A nanobody against an acyl carrier protein

The target was an acyl carrier protein from Alphaproteobacteria, one of the small proteins that carry growing acyl chains. Its site was mostly helical, a hydrophobic patch flanked by acidic side chains.

Target sequence: MEQMAEGIDPATLDRLLDLVAKEGMVEREKLKPDATFEELGIQSADMVVVLMAIEEEFGVYIPVDGDLADAETVGDFLKVLAARMKEDAA

Starting nanobody sequence: EVQLVESGGGVVQPGGSLRLSCAASGFTFSRYSMYWYRQAAGIERELIASISKSDGTRYVDSVKGRFTISRDNSENTMYLQMNSLRAEDTGLYYCAKRRPYSIVDPPDPDERFYWGQGTLVTVSS

Backbone model:
Amino acid sequence: MEQMAEGIDPATLDRLLDLVAKEGMVEREKLKPDATFEELGIQSADMVVVLMAIEEEFGVYIPVDGDLADAETVGDFLKVLAARMKEDAA
Amino acid sequence: EVQLVESGGGVVQPGGSLRLSCAASGFTFSRYSMYWYRQAAGIERELIASISKSDGTRYVDSVKGRFTISRDNSENTMYLQMNSLRAEDTGLYYCAKRRPYSIVDPPDPDERFYWGQGTLVTVSS
């Protein structure tokens, strides 16, 4: 059950989820690991803005057509993000 | 203060081309993604293209293969090359820059961005 946050410290995860909620225009409490972006109502244009905001605020670039192409849930998204943060820290 | 100034709009025949520019100031241009939105009469602004600070680009399906977004960080300018223009491309074209995350909640989606004044593109025979 902690696999969603693995590799991201709690304070950074909190800031990240706040950013996703605000830029994706969803309630923060709905960002659960098994929630799909479709269920959350995040449109593809808003997801683009979320990804760009993450790059701006956290320095992590995530290509649209890379590992995120198959990410359907918040948990999937966070796993991809955590992997990218680990690579950038190295 | 953040300022975005679009230029390059005009009247063009179907099949024609235009190149839009967005001159940016008041922030470190190279650190931010930039966006092109367009607005047809009576319709909400729609995102059509974006370019990340790492030069990754995205386009909506209706403009893929016809429009090319680019940026020149040394000139603080973003561009939109529009080829094979169609009547449905008519509208007001805005460049946009995201406002940094803030603890103060924005009241609506349009307040997530700084906007330029827009440049009008009319595609008409």
């Amino acid at each position: 059950m902690e696999q969603m946050a693995e590799g991201i410290d709690p304070a950074t995860l909190d800031r990240l989820l706040d950013l996703v909620a605000k830029e994706g225009m969803v309630e923060r409490e709905k960002l659960k690991p098994d929630a799909t972006f479709e269920e959350l109502g995040i449109q593809s244009a808003d997801m683009v803005v979320v990804l760009m905001a993450i790059e701006e605020e956290f320095g992590v670039y995530i290509p649209v057509d890379g590992d995120l192409a198959d990410a359907e849930t918040v948990g999937d998204f966070l796993k991809v993000l955590a992997a990218r943060m680990k690579e950038d820290a190295a | 203060e953040v300022q975005l100034v679009e230029s390059g709009g005009g009247v063009v025949q179907p099949g024609g081309s235009l190149r839009l520019s967005c001159a940016a100031s008041g922030f470190t241009f190279s650190r931010y993604s930039m966006y092109w939105y367009r607005q047809a009469a009576g319709i909400e602004r729609e995102l059509i293209a974006s370019i990340s600070k790492s030069d990754g680009t995205r386009y909506v399906d209706s403009v893929k293969g016809r429009f090319t977004i680019s940026r020149d960080n040394s000139e603080n300018t973003m561009y939109l090359q529009m080829n094979s223009l169609r009547a449905e491309d008519t509208g007001l074209y805005y460049c946009a820059k995201r406002r940094p995350y803030s603890i103060v909640d924005p009241p609506d989606p349009d307040e997530r961005f700084y906007w330029g004044q827009g440049t009008l593109v009319t595609v008409s025979s």

The patch included target Ala45, Val48, Val49 and Met52, and the acidic residues were target Glu23, Asp46, Glu55, Glu56 and Glu57. Numbering runs sequentially along each chain, without an antibody scheme, and every replacement was made in the binder. All structures and effects on binding were computed rather than measured.

In the first step, introducing p.Ser52Thr, p.Ser54Asn and p.Arg58Lys gave a large decline in predicted binding. In CDR2, Ser52 had rested against target Met52 and Tyr61, Ser54 had hydrogen-bonded to target Glu55, and Arg58 had covered target Val48 and Val64. The variant could not be placed reliably, and no single replacement could be blamed. The starting sequence remained the working design.

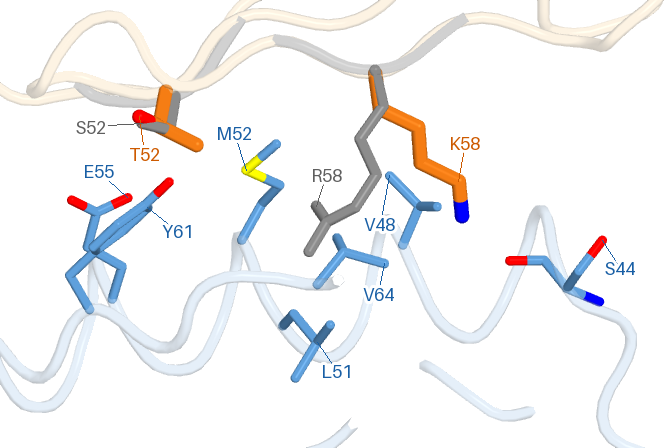
p.Arg58Lys and p.Ser52Thr are overlaid on the earlier pose near target Val48, Met52 and Tyr61, with old side chains gray, new ones orange and target residues blue. Here and below, any dashes link polar atoms that lie close in one sampled model; the discussion ignores those that don't recur across predictions.

Together, p.Tyr35Trp, p.Ser54Trp and p.Arg112His were expected to weaken binding greatly. Binder Tyr35 had lain on target Val49 and Met52, while Arg112 in CDR3 had paired with target Glu23 and Asp46. No dependable complex emerged. Added bulk and lost charge were both plausible causes.

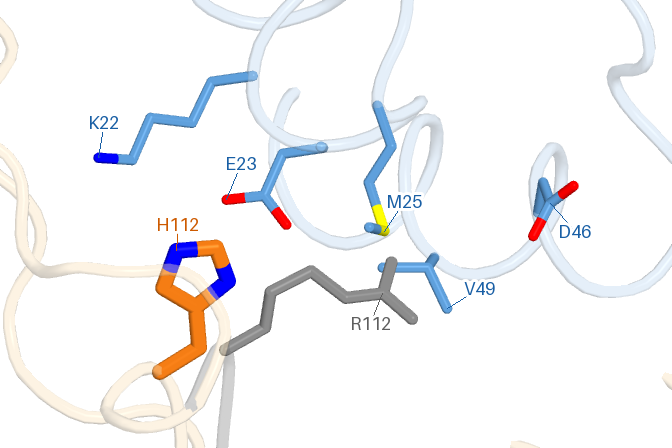
p.Arg112His is shown with target Glu23, Met25 and Asp46.

The p.Tyr101Gly variant was predicted to bind better. In CDR3, Tyr101 had contacted target Asp18, Leu19, Lys22 and Glu57, whereas glycine only grazed that lysine. The backbone of binder Arg99 gained a hydrogen bond to target Lys22, although binder Arg112 lost its salt bridge to target Glu23. Removing the ring may have let the loop settle more favorably. This variant became the working design.

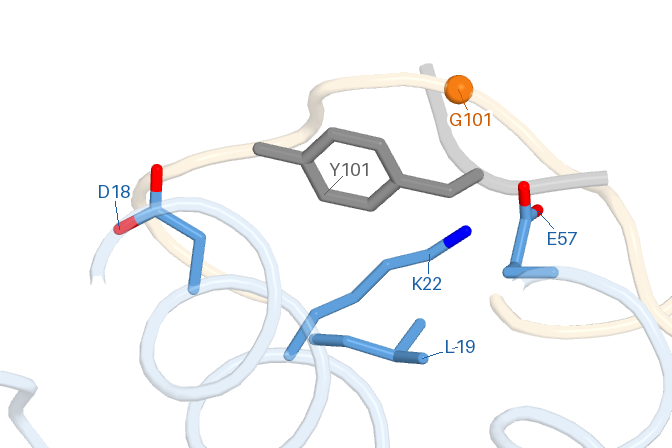
p.Tyr101Gly is shown with target Asp18, Leu19, Lys22 and Glu57.

Modelled binding after p.Tyr32Leu was worse than that of the working design. Leucine, like tyrosine, lay against target Glu56, and its CDR1 neighbor Ser33 even gained a hydrogen bond to that glutamate. The contacts did not explain the decline.

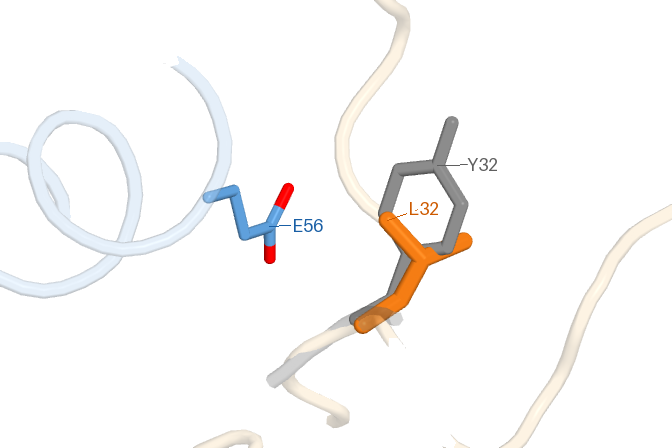
p.Tyr32Leu is shown beside target Glu56.

The replacements p.Tyr32Lys and p.Ser50Val left predicted affinity about the same. The lysine scarcely reached target Glu56, while the valine sat against target Val48 and Met52, which serine had only brushed. A hydrophobic gain may have offset a loss in CDR1. Neither was kept.

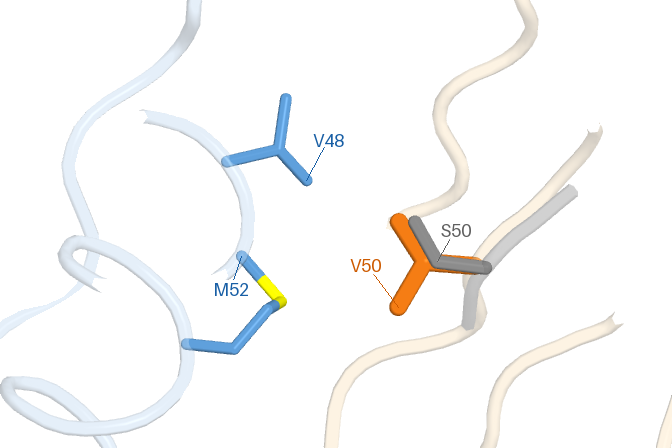
p.Ser50Val is shown with target Val48 and Met52.

Introducing p.Tyr32Arg, p.Arg58Met and p.Arg112Asn gave no real shift in computed binding. The new arginine formed a salt bridge with target Glu56. Methionine preserved packing with target Val48, Met52 and Val64 but lacked a hydrogen bond to the backbone of target Ile62. Asparagine exchanged contacts with target Glu23, Met25 and Asp46 for a hydrogen bond to the backbone of target Lys22. Gains and losses possibly cancelled, and the working design stood.

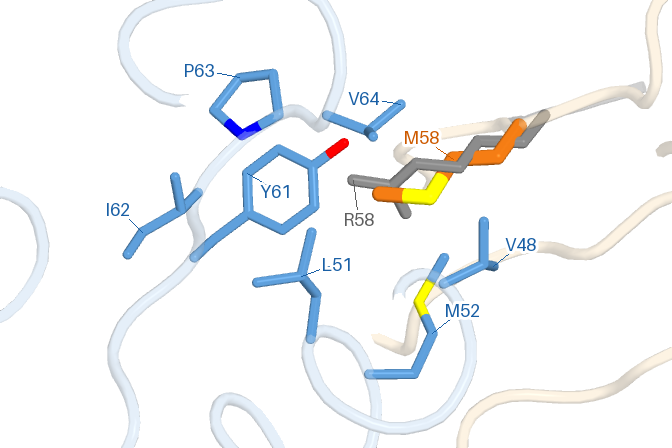
p.Arg58Met is shown with target Val48, Met52, Ile62 and Val64.

The pair p.Ser33Thr and p.Ser54Tyr was expected to weaken binding severely. Binder Ser33 had nestled against target Met52, its backbone bonded to target Glu56, and binder Ser54 had held target Glu55. The variant had no trustworthy placement, perhaps because one or both larger side chains crowded this close approach.

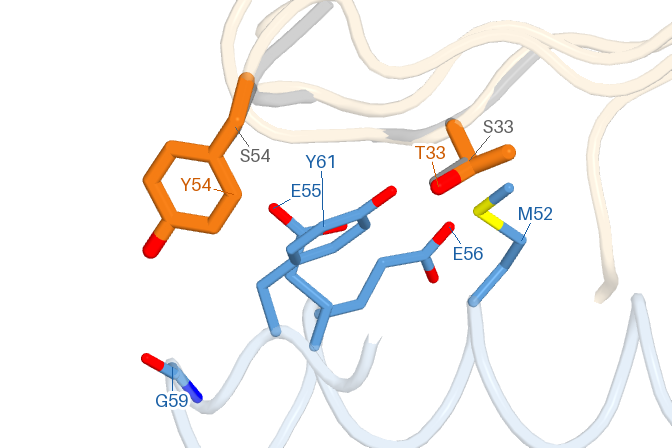
p.Ser33Thr and p.Ser54Tyr are overlaid on the earlier pose near target Met52, Glu55 and Glu56.

The variant with p.Ser33Thr and p.Ser50Tyr was predicted to bind far worse. Its contacts could not be assigned. Binder position 50 had accepted valine beside target Val48 and Met52, so a ring may have exceeded the space, although the threonine could also have been responsible.

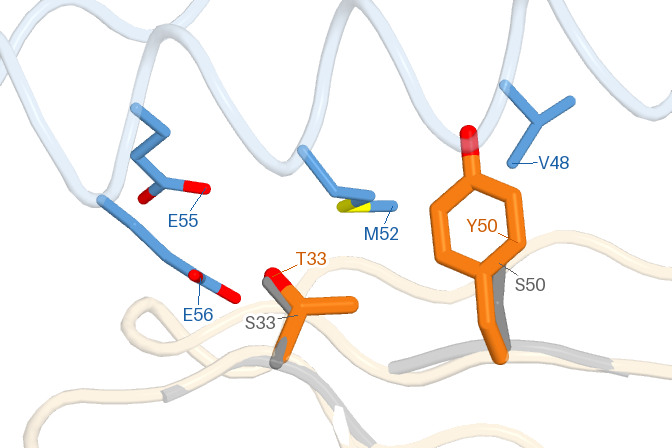
p.Ser50Tyr and p.Ser33Thr are overlaid on the earlier pose near target Val48 and Met52.

Computed binding after p.Ser52Lys fell far below that of the working design. The serine had touched target Met52 and hydrogen-bonded to target Glu55, and with lysine no reliable arrangement was found. A small hydroxyl apparently suited this spot better than a long cation, despite the nearby acid.

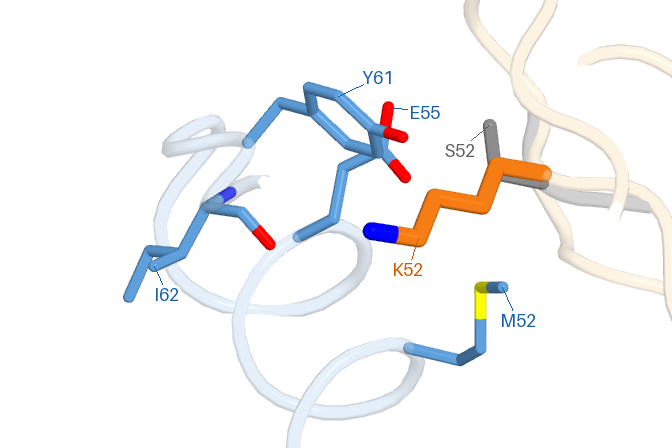
p.Ser52Lys is overlaid on the earlier pose near target Met52, Glu55 and Tyr61.

The replacements p.Ile103Tyr and p.Asp105Asn raised predicted affinity. Isoleucine had met only target Lys22, whereas tyrosine also reached target Asp18, Ala21 and Arg28, hydrogen-bonding to that arginine's backbone. Aspartate had lacked a steady partner, and asparagine lightly touched target Glu27 and Glu29, where removing a negative charge may have eased repulsion. Binder Pro107 gained contact with target Val26, while binder Arg112 lost packing with target Glu23. Both replacements entered the working design, their separate contributions unknown.

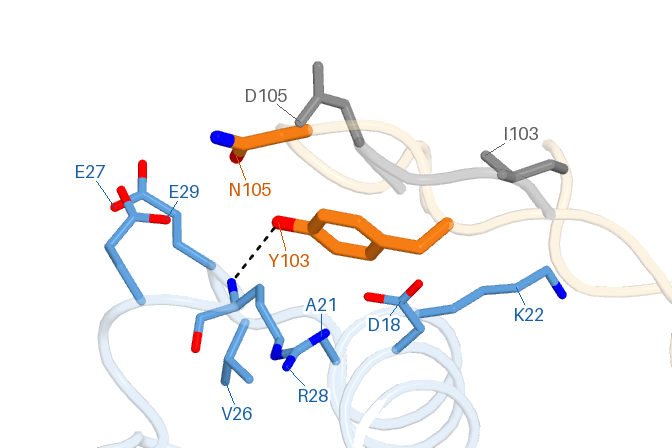
p.Ile103Tyr and p.Asp105Asn are shown with target Asp18, Lys22, Glu27, Arg28 and Glu29.

Introducing p.Ser50Trp and p.Pro107Ala brought a steep decline in predicted binding. The proline had rested on target Met25 and Val26, and the variant's position was uncertain. Tryptophan may have been too large beside target Val48 and Met52, or alanine may have loosened CDR3.

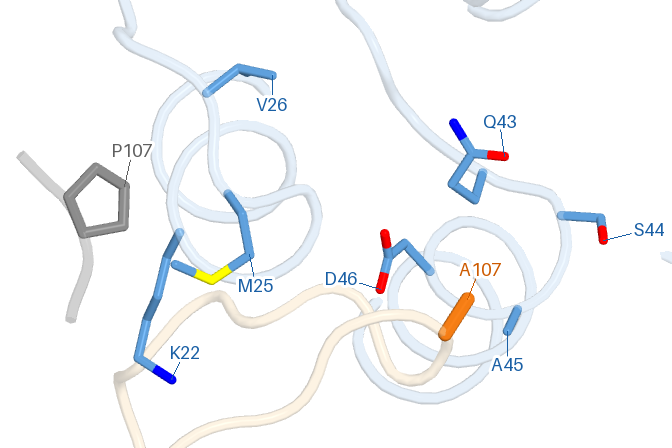
p.Pro107Ala is overlaid on the earlier pose near target Met25 and Val26.

On its own, p.Arg98Gln was expected to weaken binding greatly. This CDR3 arginine had formed salt bridges with target Glu23, Glu56 and Glu57 and touched target Ala53, though it lay near the like charge of target Lys22. Neutral glutamine yielded no credible complex, suggesting that the charge anchored the loop among the acids.

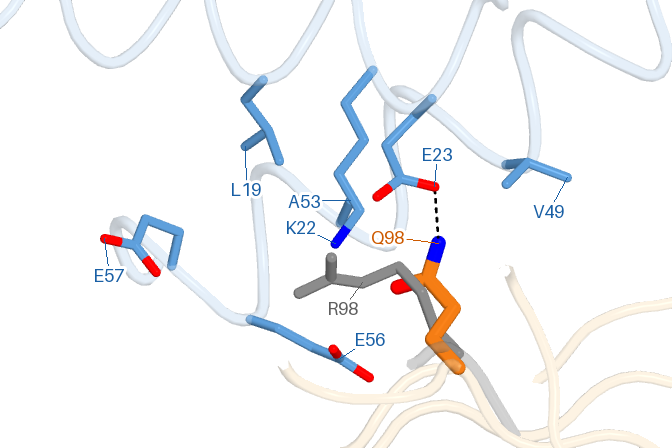
p.Arg98Gln is shown with target Glu23, Ala53, Glu56 and Glu57.

The p.Arg99Gln variant was predicted to bind much worse. The arginine had bonded to target Lys22 through its backbone, which glutamine shares, yet the variant could not be positioned with confidence. The contacts left this unexplained.

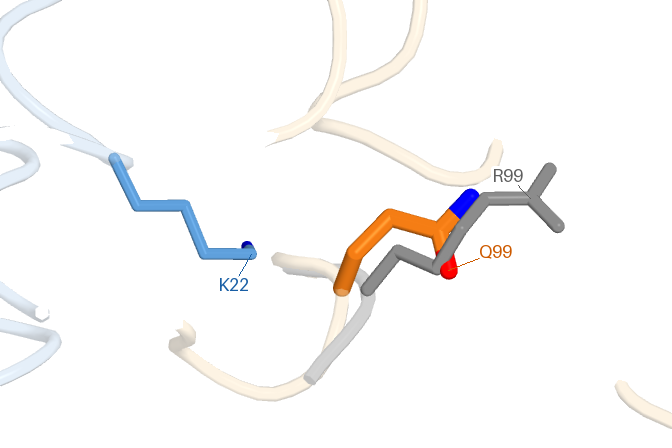
p.Arg99Gln is overlaid on the earlier pose beside target Lys22.

Modelled binding after p.Ser33Met was far poorer than that of the working design. Serine had fitted against target Met52 and Glu56, whereas methionine gave no dependable pose. Room probably mattered more here than hydrophobicity.

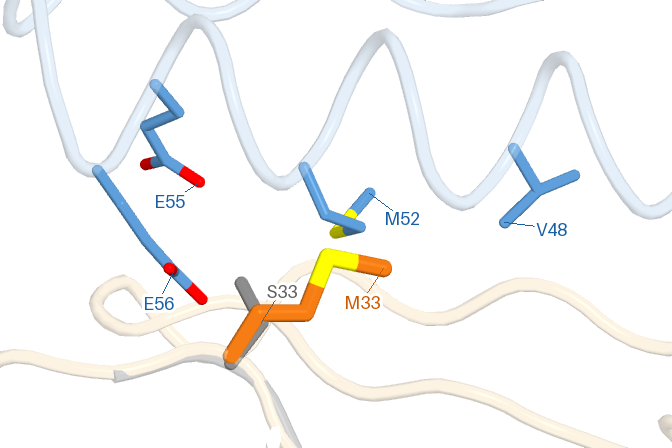
p.Ser33Met is overlaid on the earlier pose near target Met52 and Glu56.

The replacements p.Lys53Phe, p.Arg58Lys and p.Pro100Asp sharply reduced predicted affinity. Phenylalanine added contact with target Glu56 but removed a positive charge beside target Glu55. The new lysine kept contact with target Val48 and Val64 but lost target Met52 and Ile62. Aspartate placed a negative charge near target Glu57, which proline had merely skimmed. A poorer charge match was a likely contributor.

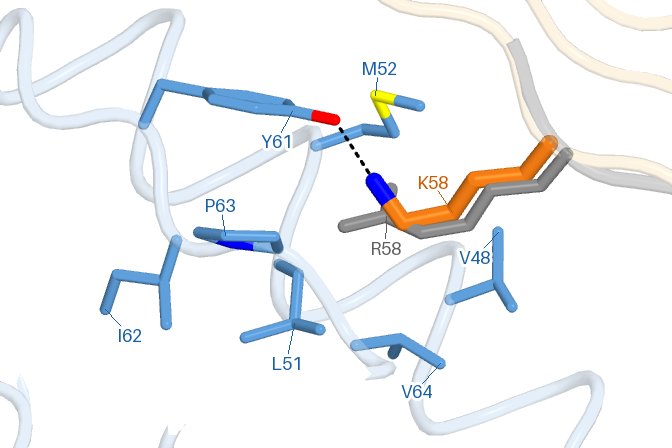
p.Arg58Lys is shown with target Val48, Met52, Ile62 and Val64.

Introducing p.Tyr32Arg alone gave a decline in computed binding. Arginine kept the packing with target Glu56 and added a salt bridge, but binder Lys53 lost contact with target Glu55. Taken with the leucine result, this suggested a preference for the aromatic ring, which companion replacements may earlier have masked.

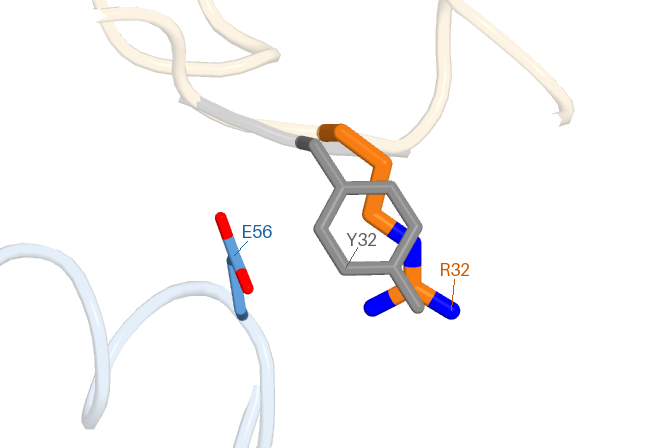
p.Tyr32Arg is shown beside target Glu56.

Combining p.Tyr35Met with p.Pro107Ala was expected to weaken binding greatly. Methionine still touched target Met52 but no longer target Val49, and alanine gave up proline's contacts. Binder Ser52 lost target Met52, and binder Tyr103 lost target Asp18 and its hydrogen bond to target Arg28. A new backbone bond from binder Gly101 to target Lys22 apparently could not compensate for this widespread loosening.

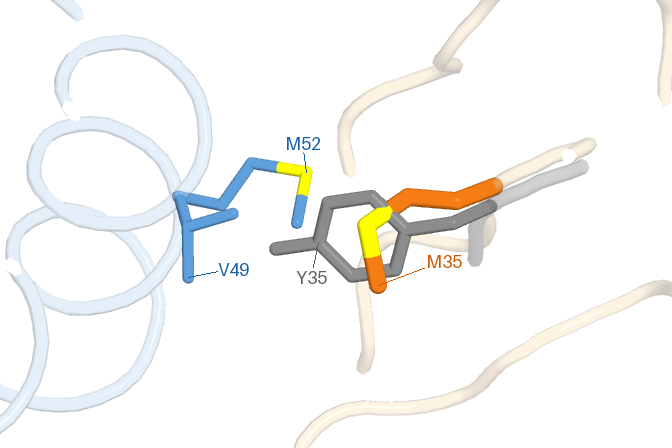
p.Tyr35Met is shown with target Val49 and Met52.

The p.Ser33Asn variant was predicted to bind worse. Asparagine added a hydrogen bond to the backbone of target Met52 and packing with target Glu56. However, binder Tyr35 lost target Val49, and binder Ser52 lost target Met52 and Glu55. The larger residue seemed to gain contacts at its neighbors' expense.

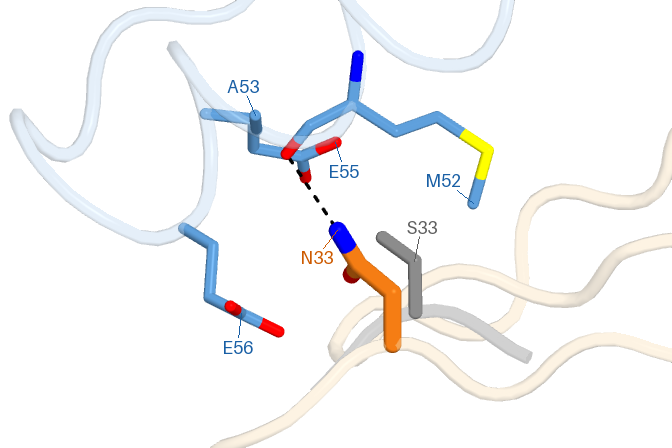
p.Ser33Asn is shown with target Met52, Glu55 and Glu56.

Modelled binding after p.Arg58Trp, p.Tyr103Ile and p.Pro107Ser was better than that of the working design. Tryptophan lay across target Ala45, Val48 and Val64, giving up arginine's contacts with target Met52 and Ile62. The restored isoleucine touched only target Lys22, and serine had no steady partner. Binder Lys53 gained a backbone hydrogen bond to target Glu55, and binder Arg112 regained packing with target Glu23. A broad ring plausibly suited the hydrophobic patch, but its effect was not isolated. All three were kept.

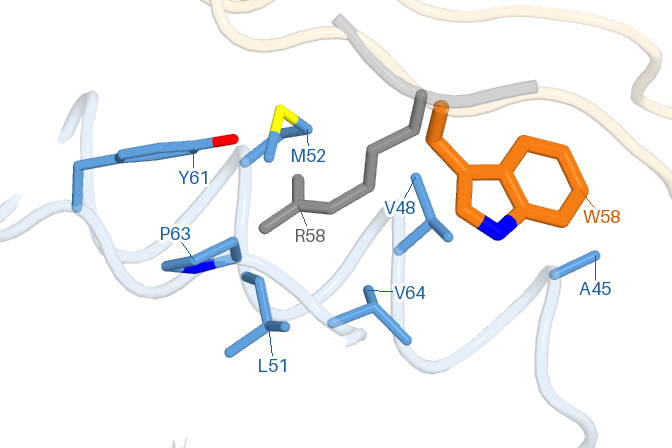
p.Arg58Trp is shown with target Ala45, Val48 and Val64.

That variant was the best of the series, with predicted binding far better than at the start and a confidently modelled interface. It differed from the starting nanobody by p.Arg58Trp, p.Tyr101Gly, p.Asp105Asn and p.Pro107Ser.

Final sequence: EVQLVESGGGVVQPGGSLRLSCAASGFTFSRYSMYWYRQAAGIERELIASISKSDGTWYVDSVKGRFTISRDNSENTMYLQMNSLRAEDTGLYYCAKRRPGSIVNPSDPDERFYWGQGTLVTVSS

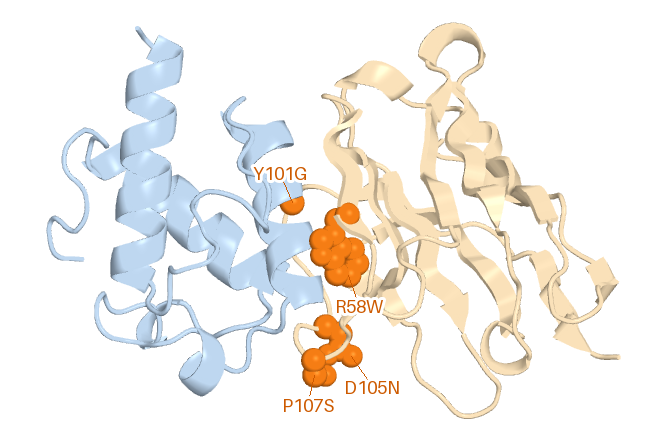
The whole final complex is shown with the target pale blue, the binder pale orange and side chains that differ from the start as orange spheres.

The predictions favored a binder that covered the hydrophobic patch and met the surrounding acids at particular points. Binder Tyr35, Leu47, Trp58 and Phe113 supplied the aromatic and aliphatic cover. Binder Arg98 supplied the central positive charge, and its neighbor Arg99 also mattered, whereas Arg112 of the same loop was replaceable in one combination. Elsewhere on the binder, the predictions favored tyrosine at 32, glycine at 101 and small serines at 33 and 52. Serine at 54 and neutral asparagine at 105 had support only from combined replacements.

They disfavored larger side chains at binder positions 33 and 52 and loss of arginine at 98 or 99, as well as combinations that put rings at 50 or 54 or an acid at 100. An added salt bridge or hydrogen bond did not improve predicted binding when it came at the cost of the close fit around target Met52 and Glu55.